A helical minibinder against a Georgenia STAS domain

The starting design was a 94-residue minibinder that laid its second and third helices against a STAS domain-containing protein from Georgenia. Every structure and effect described here came from prediction, and no binding was measured.

Target sequence: MLNFNVRMDDPIGTTRVQVAGMLDVHNATEFSHMVHQVSEAAGTRACYDFTELDVVDSAGWAAVRTFVRDAQEYGGDVRPPANA

Starting design: MSKEEKKELLKFLKKEALEILEENEGKGKSNKELGEEIANKLLNIIMAKGGEGSKFASLAAKIYIIGAKDISREEFKEKIKEIFEEALEEVEKE

In silico complex, binder last:
């Protein structure tokens, strides 16, 4: 089960989007759609924190890697899962 | 997800967003703080729903962005309603 926590980083004014929980084949597509939707709307003013994300299979890892690659195109910053 | 299910989800998300505004009237919260609360609530409802509901995640982000603008509470509330009205119209065209 995934949980989103969106907040403003006060010193910088950057949006922080944290995602925690288990990422696997059952929710990877939804995760990918959600973070891409948020990224498109937020533009370069967002930072994505996946350090609390528990990626348990190859579908989960593929979704993370795809978003990291796409976020670089928009200039977004991504903190990968802790065991990346 | 059927057209009717999408509309029902959108109506539920709209209701949740407006309830957050109502519950926090007179508590001194800024549009930024309310936008964060609304965005978090909506994103987590959408994630829990799963399926094609995930495509509505942009609505939460839009509300967050609008909340960061220097506008009145009345204009903030109106823009939130407009976001949902536009999304409902999009679903009607499907």
């Amino acid at each position: 089960m995934l949980n989103f926590n969106v907040r403003m980083d006060d010193p910088i004014g950057t949006t922080r989007v944290q995602v925690a929980g288990m990422l696997d084949v059952h929710n990877a597509t939804e995760f990918s759609h959600m973070v891409h939707q948020v990224s498109e709307a937020a533009g370069t003013r967002a930072c994505y924190d996946f350090t609390e994300l528990d990626v348990v299979d190859s579908a989960g890892w593929a979704a993370v890697r795809t978003f990291v690659r796409d976020a670089q195109e928009y200039g977004g910053d991504v903190r990968p899962p802790a065991n990346a | 997800m059927s057209k009717e299910e999408k509309k029902e989800l959108l109506k539920f998300l709209k209701k949740e967003a407006l309830e957050i505004l109502e519950e926090n009237e007179g508590k001194g919260k800024s549009n930024k703080e309310l936008g964060e609360e609304i965005a978090n609530k909506l994103l987590n409802i959408i994630m829990a729903k799963g399926g094609e509901g995930s495509k509505f995640a942009s609505l939460a982000a839009k509300i967050y962005i609008i909340g960061a603008k220097d506008i009145s509470r009345e204009e903030f509330k109106e823009k939130i309603k407009e976001i949902f009205e536009e999304a409902l119209e999009e679903v009607e065209k499907e």

Binder helix 2 ran along the target's strand from Leu2 to Met8, with Glu36, Asn40 and Asn44 hydrogen bonding to its backbone. Helix 3 lay mainly against the target helix bearing His33, Met34, Gln37 and Val38. Each mutation changed the binder, and each mutant was built on and compared with the running best, initially this design.

L43Y underperformed badly in silico. Leu43, on helix 2, had rested against the target's Phe4 and Met34, whereas the tyrosine mutant could not be placed reliably. A large ring with a polar hydroxyl probably did not fit this greasy spot.

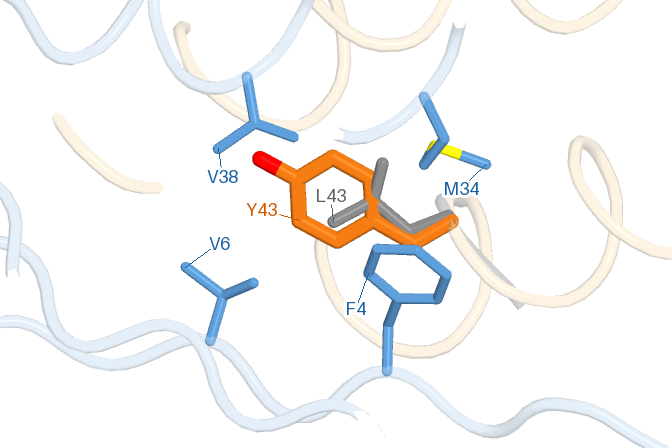
L43Y near target Phe4, Val6, Met34 and Val38, with the old side chain gray, the new one orange and target residues blue. Only one of the repeated predictions is pictured each time, with dashes for its possible hydrogen bonds; the text goes by what most predictions agree on, which may be fewer bonds.

I46M performed about level with the running best and was not kept. Either side chain on helix 2 touched the target's Met34, suggesting some tolerance among hydrophobic residues, although binder Ser58 lost its hydrogen bond to target Gln37.

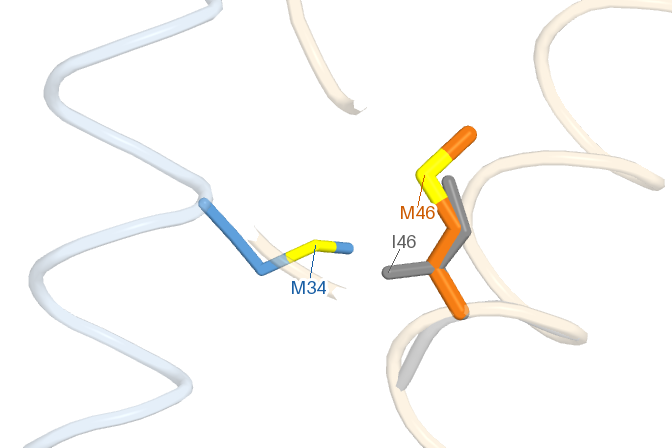
I46M beside target Met34.

M47N underperformed. Met47, on helix 2, had reached the target's Leu2, Phe4 and Met34. Asparagine added a hydrogen bond to the Leu2 backbone but let go of Met34, and binder Asn44 lost its bond to target Asn3. A long nonpolar chain seemed better at bridging strand and helix.

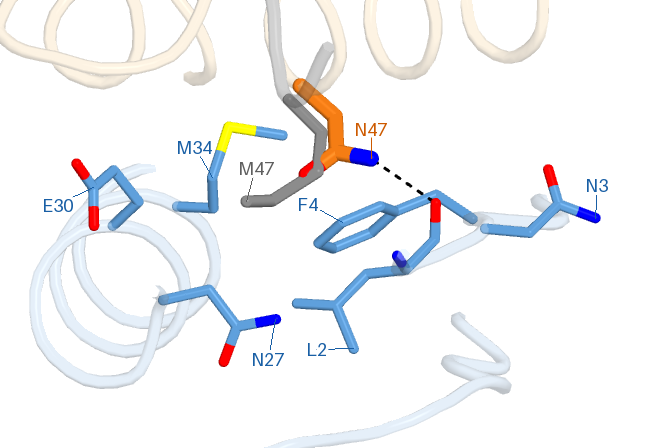
M47N with target Leu2, Phe4 and Met34.

N44E also underperformed. Asn44 had hydrogen bonded to the target's Asn3 and the Phe4 backbone, while glutamate held no lasting contact. It is longer and cannot donate a hydrogen bond, either of which could have spoiled the pairing.

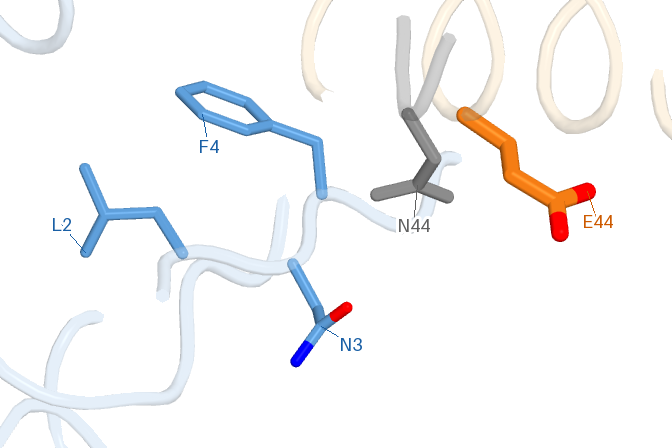
N44E beside target Leu2, Asn3 and Phe4.

N44W underperformed as well. Tryptophan gave up the same bonds and found no stable contact of its own, so added surface apparently could not replace a small, well-placed amide.

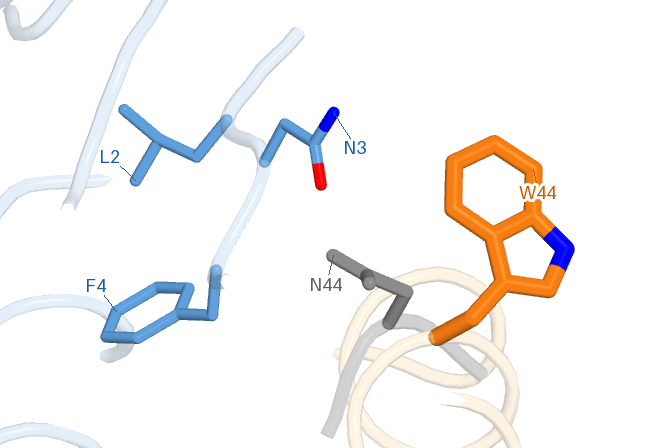
N44W beside target Leu2, Asn3 and Phe4.

S54M underperformed in silico. Ser54, on helix 3, had touched the target's Glu30 and Met34 and hydrogen bonded to His33. Methionine touched all of them but lacked that bond, and may have been too bulky for such a close approach.

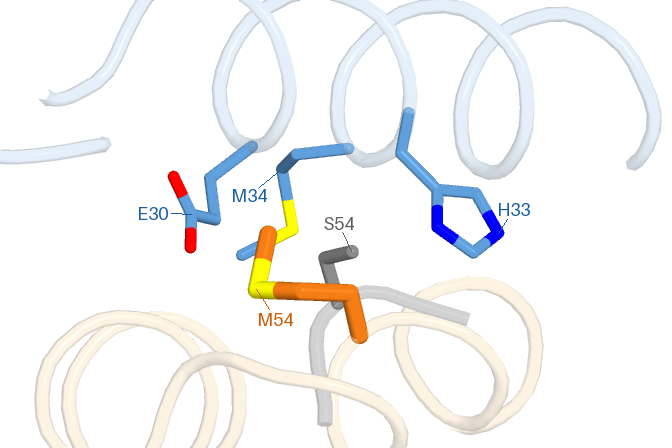
S54M against target Glu30, His33 and Met34.

I65L outperformed the starting design and became the running best. Ile65, on helix 3, had only grazed the target's Ala41 and Ala42, whereas leucine settled against Ala42 and Arg45. Branching farther from the backbone probably improved its reach, offsetting the loss of binder Ser54's contact with Glu30 and Ala57's with Gln37.

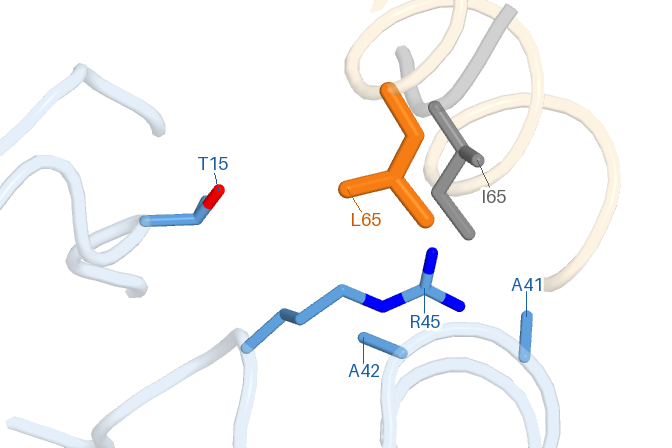
I65L near target Ala41, Ala42 and Arg45.

N40T outperformed the running best by a wide margin and was carried forward with I65L. Threonine kept Asn40's hydrogen bond to the target's Val6 backbone, though not its packing on Asn5 and Val6. Nearby, binder Glu36 gained contact with Val6 and Met8, and Ala39 with Val6. The shorter side chain may have drawn helix 2 closer to the strand, outweighing the loss of binder Ser54's bond to His33 and Tyr64's contact with Met8.

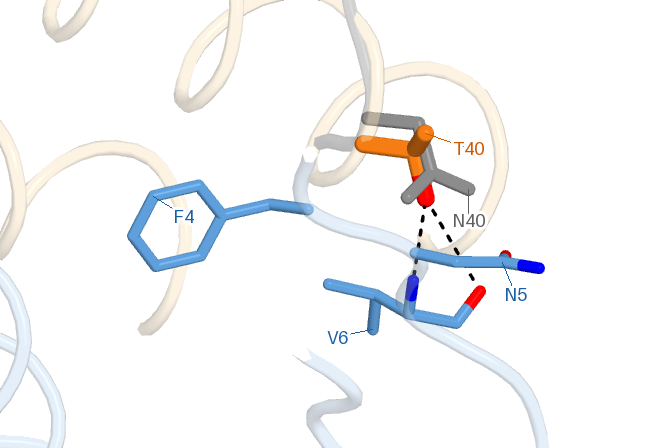
N40T along target Phe4, Asn5 and Val6.

A57D underperformed severely. Ala57, on helix 3, had sat against the target's Met34, and with aspartate no dependable complex emerged. Forcing a larger, charged group against that methionine was the likely cost.

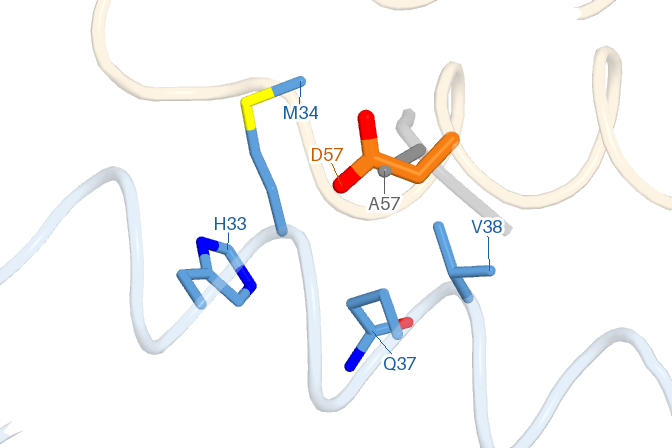
A57D among target His33, Met34, Gln37 and Val38.

T40K underperformed by a large margin. Lysine leaned on the target's Asn5 but gave up threonine's bond to the Val6 backbone, presumably because its amine lay too far out.

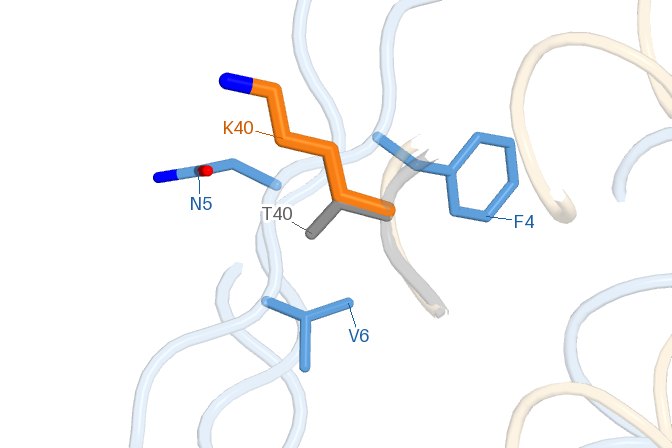
T40K along target Phe4, Asn5 and Val6.

T40F likewise underperformed heavily, leaving the binder's placement uncertain. Phenylalanine cannot make the side-chain bond to target Val6, and its ring probably crowded the strand.

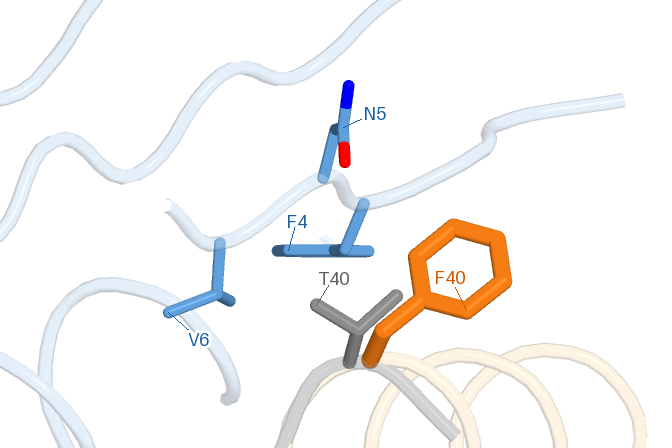
T40F along target Phe4, Asn5 and Val6.

G51H underperformed. Gly51, in the loop between helices 2 and 3, had by then only brushed the target's Glu30. Histidine's backbone hydrogen bonded to Glu30, while binder Ser58 slipped off Gln37. The contacts hardly explained the result, though the loop may have needed glycine's flexibility.

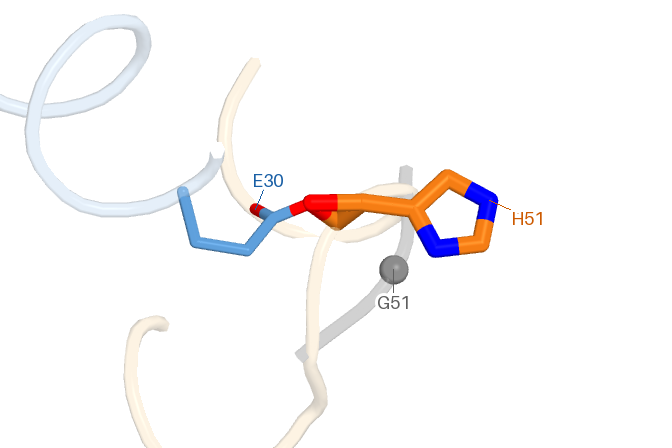
G51H near target Glu30.

S54K underperformed sharply. Lysine kept serine's contacts with the target's His33 and Met34 and added Glu30, but binder Ser58 lost Gln37. Since methionine had also done poorly, length seemed the problem, even with an opposite charge nearby.

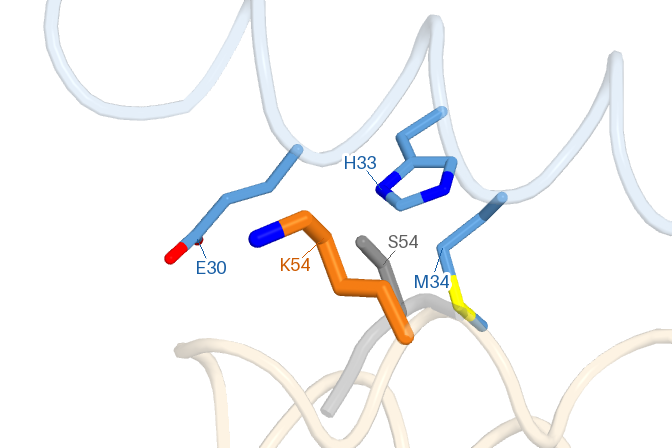
S54K against target Glu30, His33 and Met34.

N44F underperformed greatly in silico. Asparagine's bonds to the target's Asn3 and Phe4 backbone were impossible for phenylalanine, and no trustworthy binding mode remained. As with glutamate and tryptophan, the site appeared to need the compact amide.

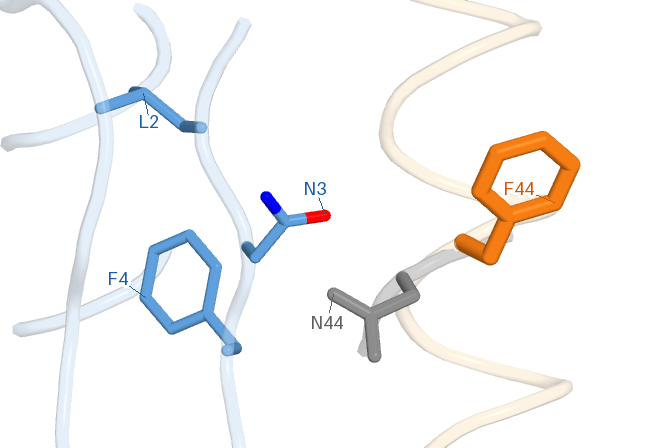
N44F beside target Leu2, Asn3 and Phe4.

A57Y underperformed by a long way. Where alanine had touched just Met34, tyrosine spread across the target's Glu30, His33, Met34 and Gln37, with hydrogen bonds to Glu30 and Gln37. Yet binder Ile46 and Ser54 both lost Met34, and Ser58 lost Gln37. The ring probably made its contacts by wedging its neighbors away.

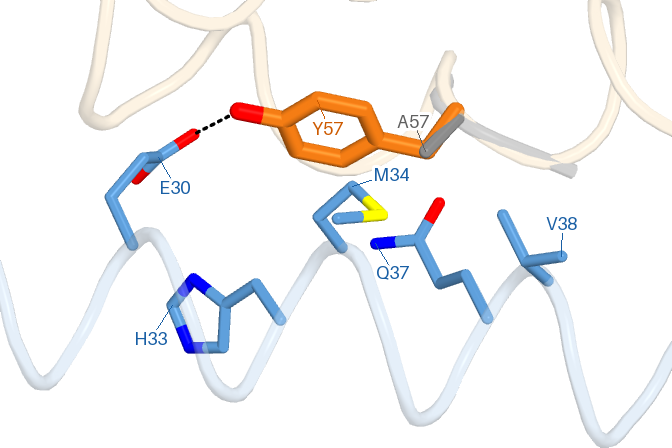
A57Y among target Glu30, His33, Met34 and Gln37.

E36K strongly underperformed. Lysine still touched the target's Val6 and Arg7 but lost glutamate's packing and backbone bond at Met8, and new bonds from binder Tyr64 to the strand did not compensate. Putting a positive charge beside Arg7 probably added to the penalty.

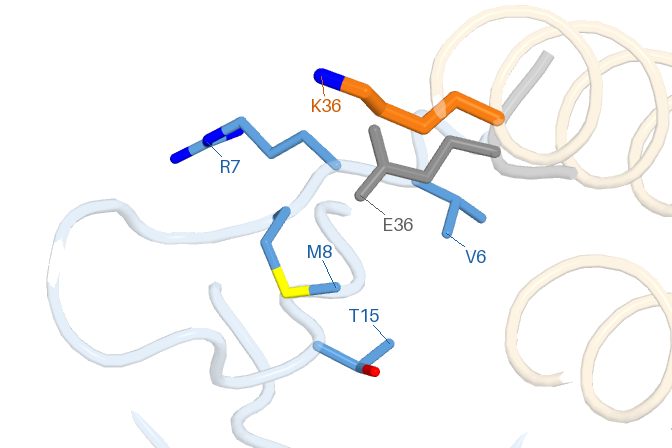
E36K along target Val6, Arg7 and Met8.

K55P underperformed drastically. Neither lysine nor proline did more than skim the target near Gln37. The backbone of binder residues 54, 56 and 57 formed new bonds to Gln37, while Ser54 lost His33 and Ser58 lost Gln37, suggesting that proline had distorted this end of helix 3.

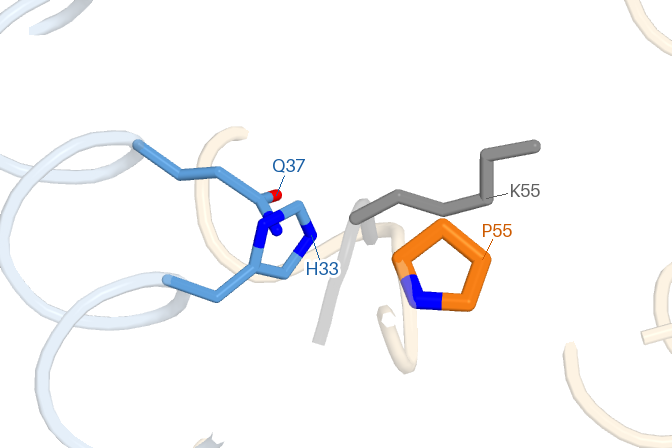
K55P near target His33 and Gln37.

A39I underperformed. Isoleucine touched the target's Val6 just as alanine had, and binder Ser58 regained its bond to Gln37, but Glu36 lost Val6. The extra bulk may have pushed helix 2 slightly off the strand.

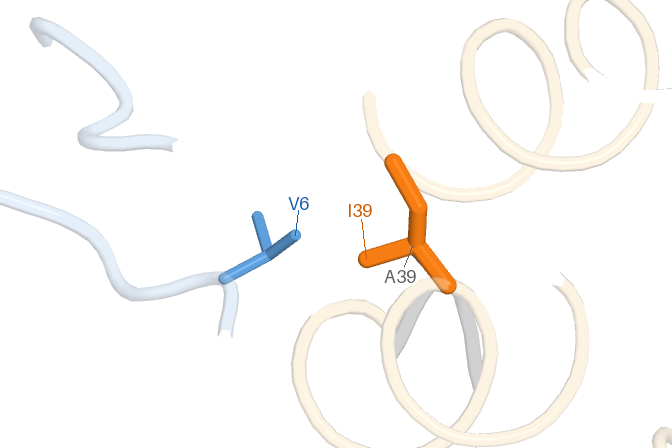
A39I against target Val6.

A61I outperformed the running best in silico and was kept. Ala61, on helix 3, had reached only the target's Val38, while isoleucine covered Val38, Ala41 and Ala42, apparently filling spare room over a nonpolar patch. Binder Tyr64 regained Met8, although Glu36 packed less extensively and Ser58 left Gln37.

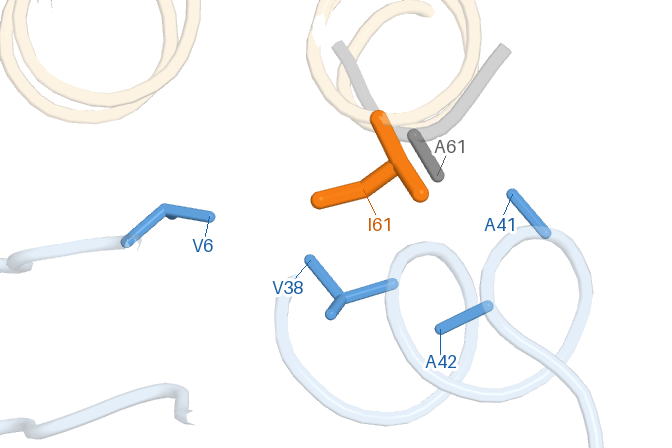
A61I against target Val38, Ala41 and Ala42.

The best design overall was therefore N40T+A61I+I65L, which far outperformed the start in silico and had a confidently predicted interface. Leu65 was no longer among its steady contacts, so that residue's final contribution was unclear.

Final design: MSKEEKKELLKFLKKEALEILEENEGKGKSNKELGEEIATKLLNIIMAKGGEGSKFASLAIKIYLIGAKDISREEFKEKIKEIFEEALEEVEKE

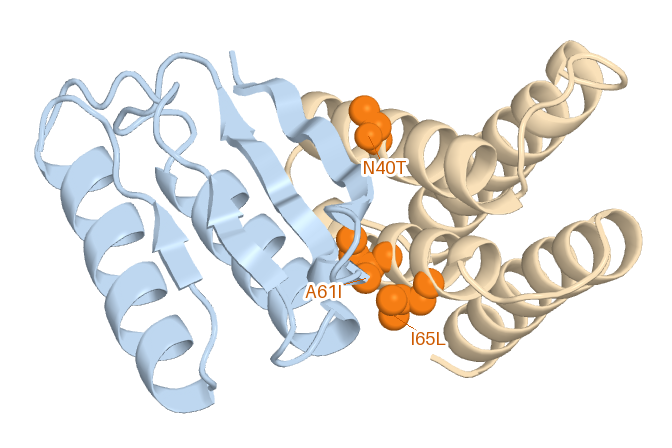
The final complex, with the target pale blue, the binder pale orange and the side chains that differ from the start as orange spheres.

Along the target's strand, the predictions favored polar side chains of the right length to bond with its backbone: binder Glu36 to Met8, Thr40 to Val6 and Asn44 to Phe4. Around the target's Phe4 and Met34 they favored nonpolar, nonaromatic packing from binder Leu43, Met47 and isoleucine or methionine at 46. Farther along, they favored Ile61 over the target's Val38, Ala41 and Ala42, with leucine at 65. Binder Tyr64 bonded to target Thr15 in both the starting and final designs, but was never varied.

The predictions also favored keeping binder positions 39, 54 and 57 small and leaving glycine at 51. They went against aromatic rings at 40, 43, 44 and 57, lysine at 36, 40 and 54, acidic residues at 44 and 57, and proline at 55. Extra bulk helped at 61, where there seemed to be room, but elsewhere a side chain could gain contacts and still leave the modelled design worse.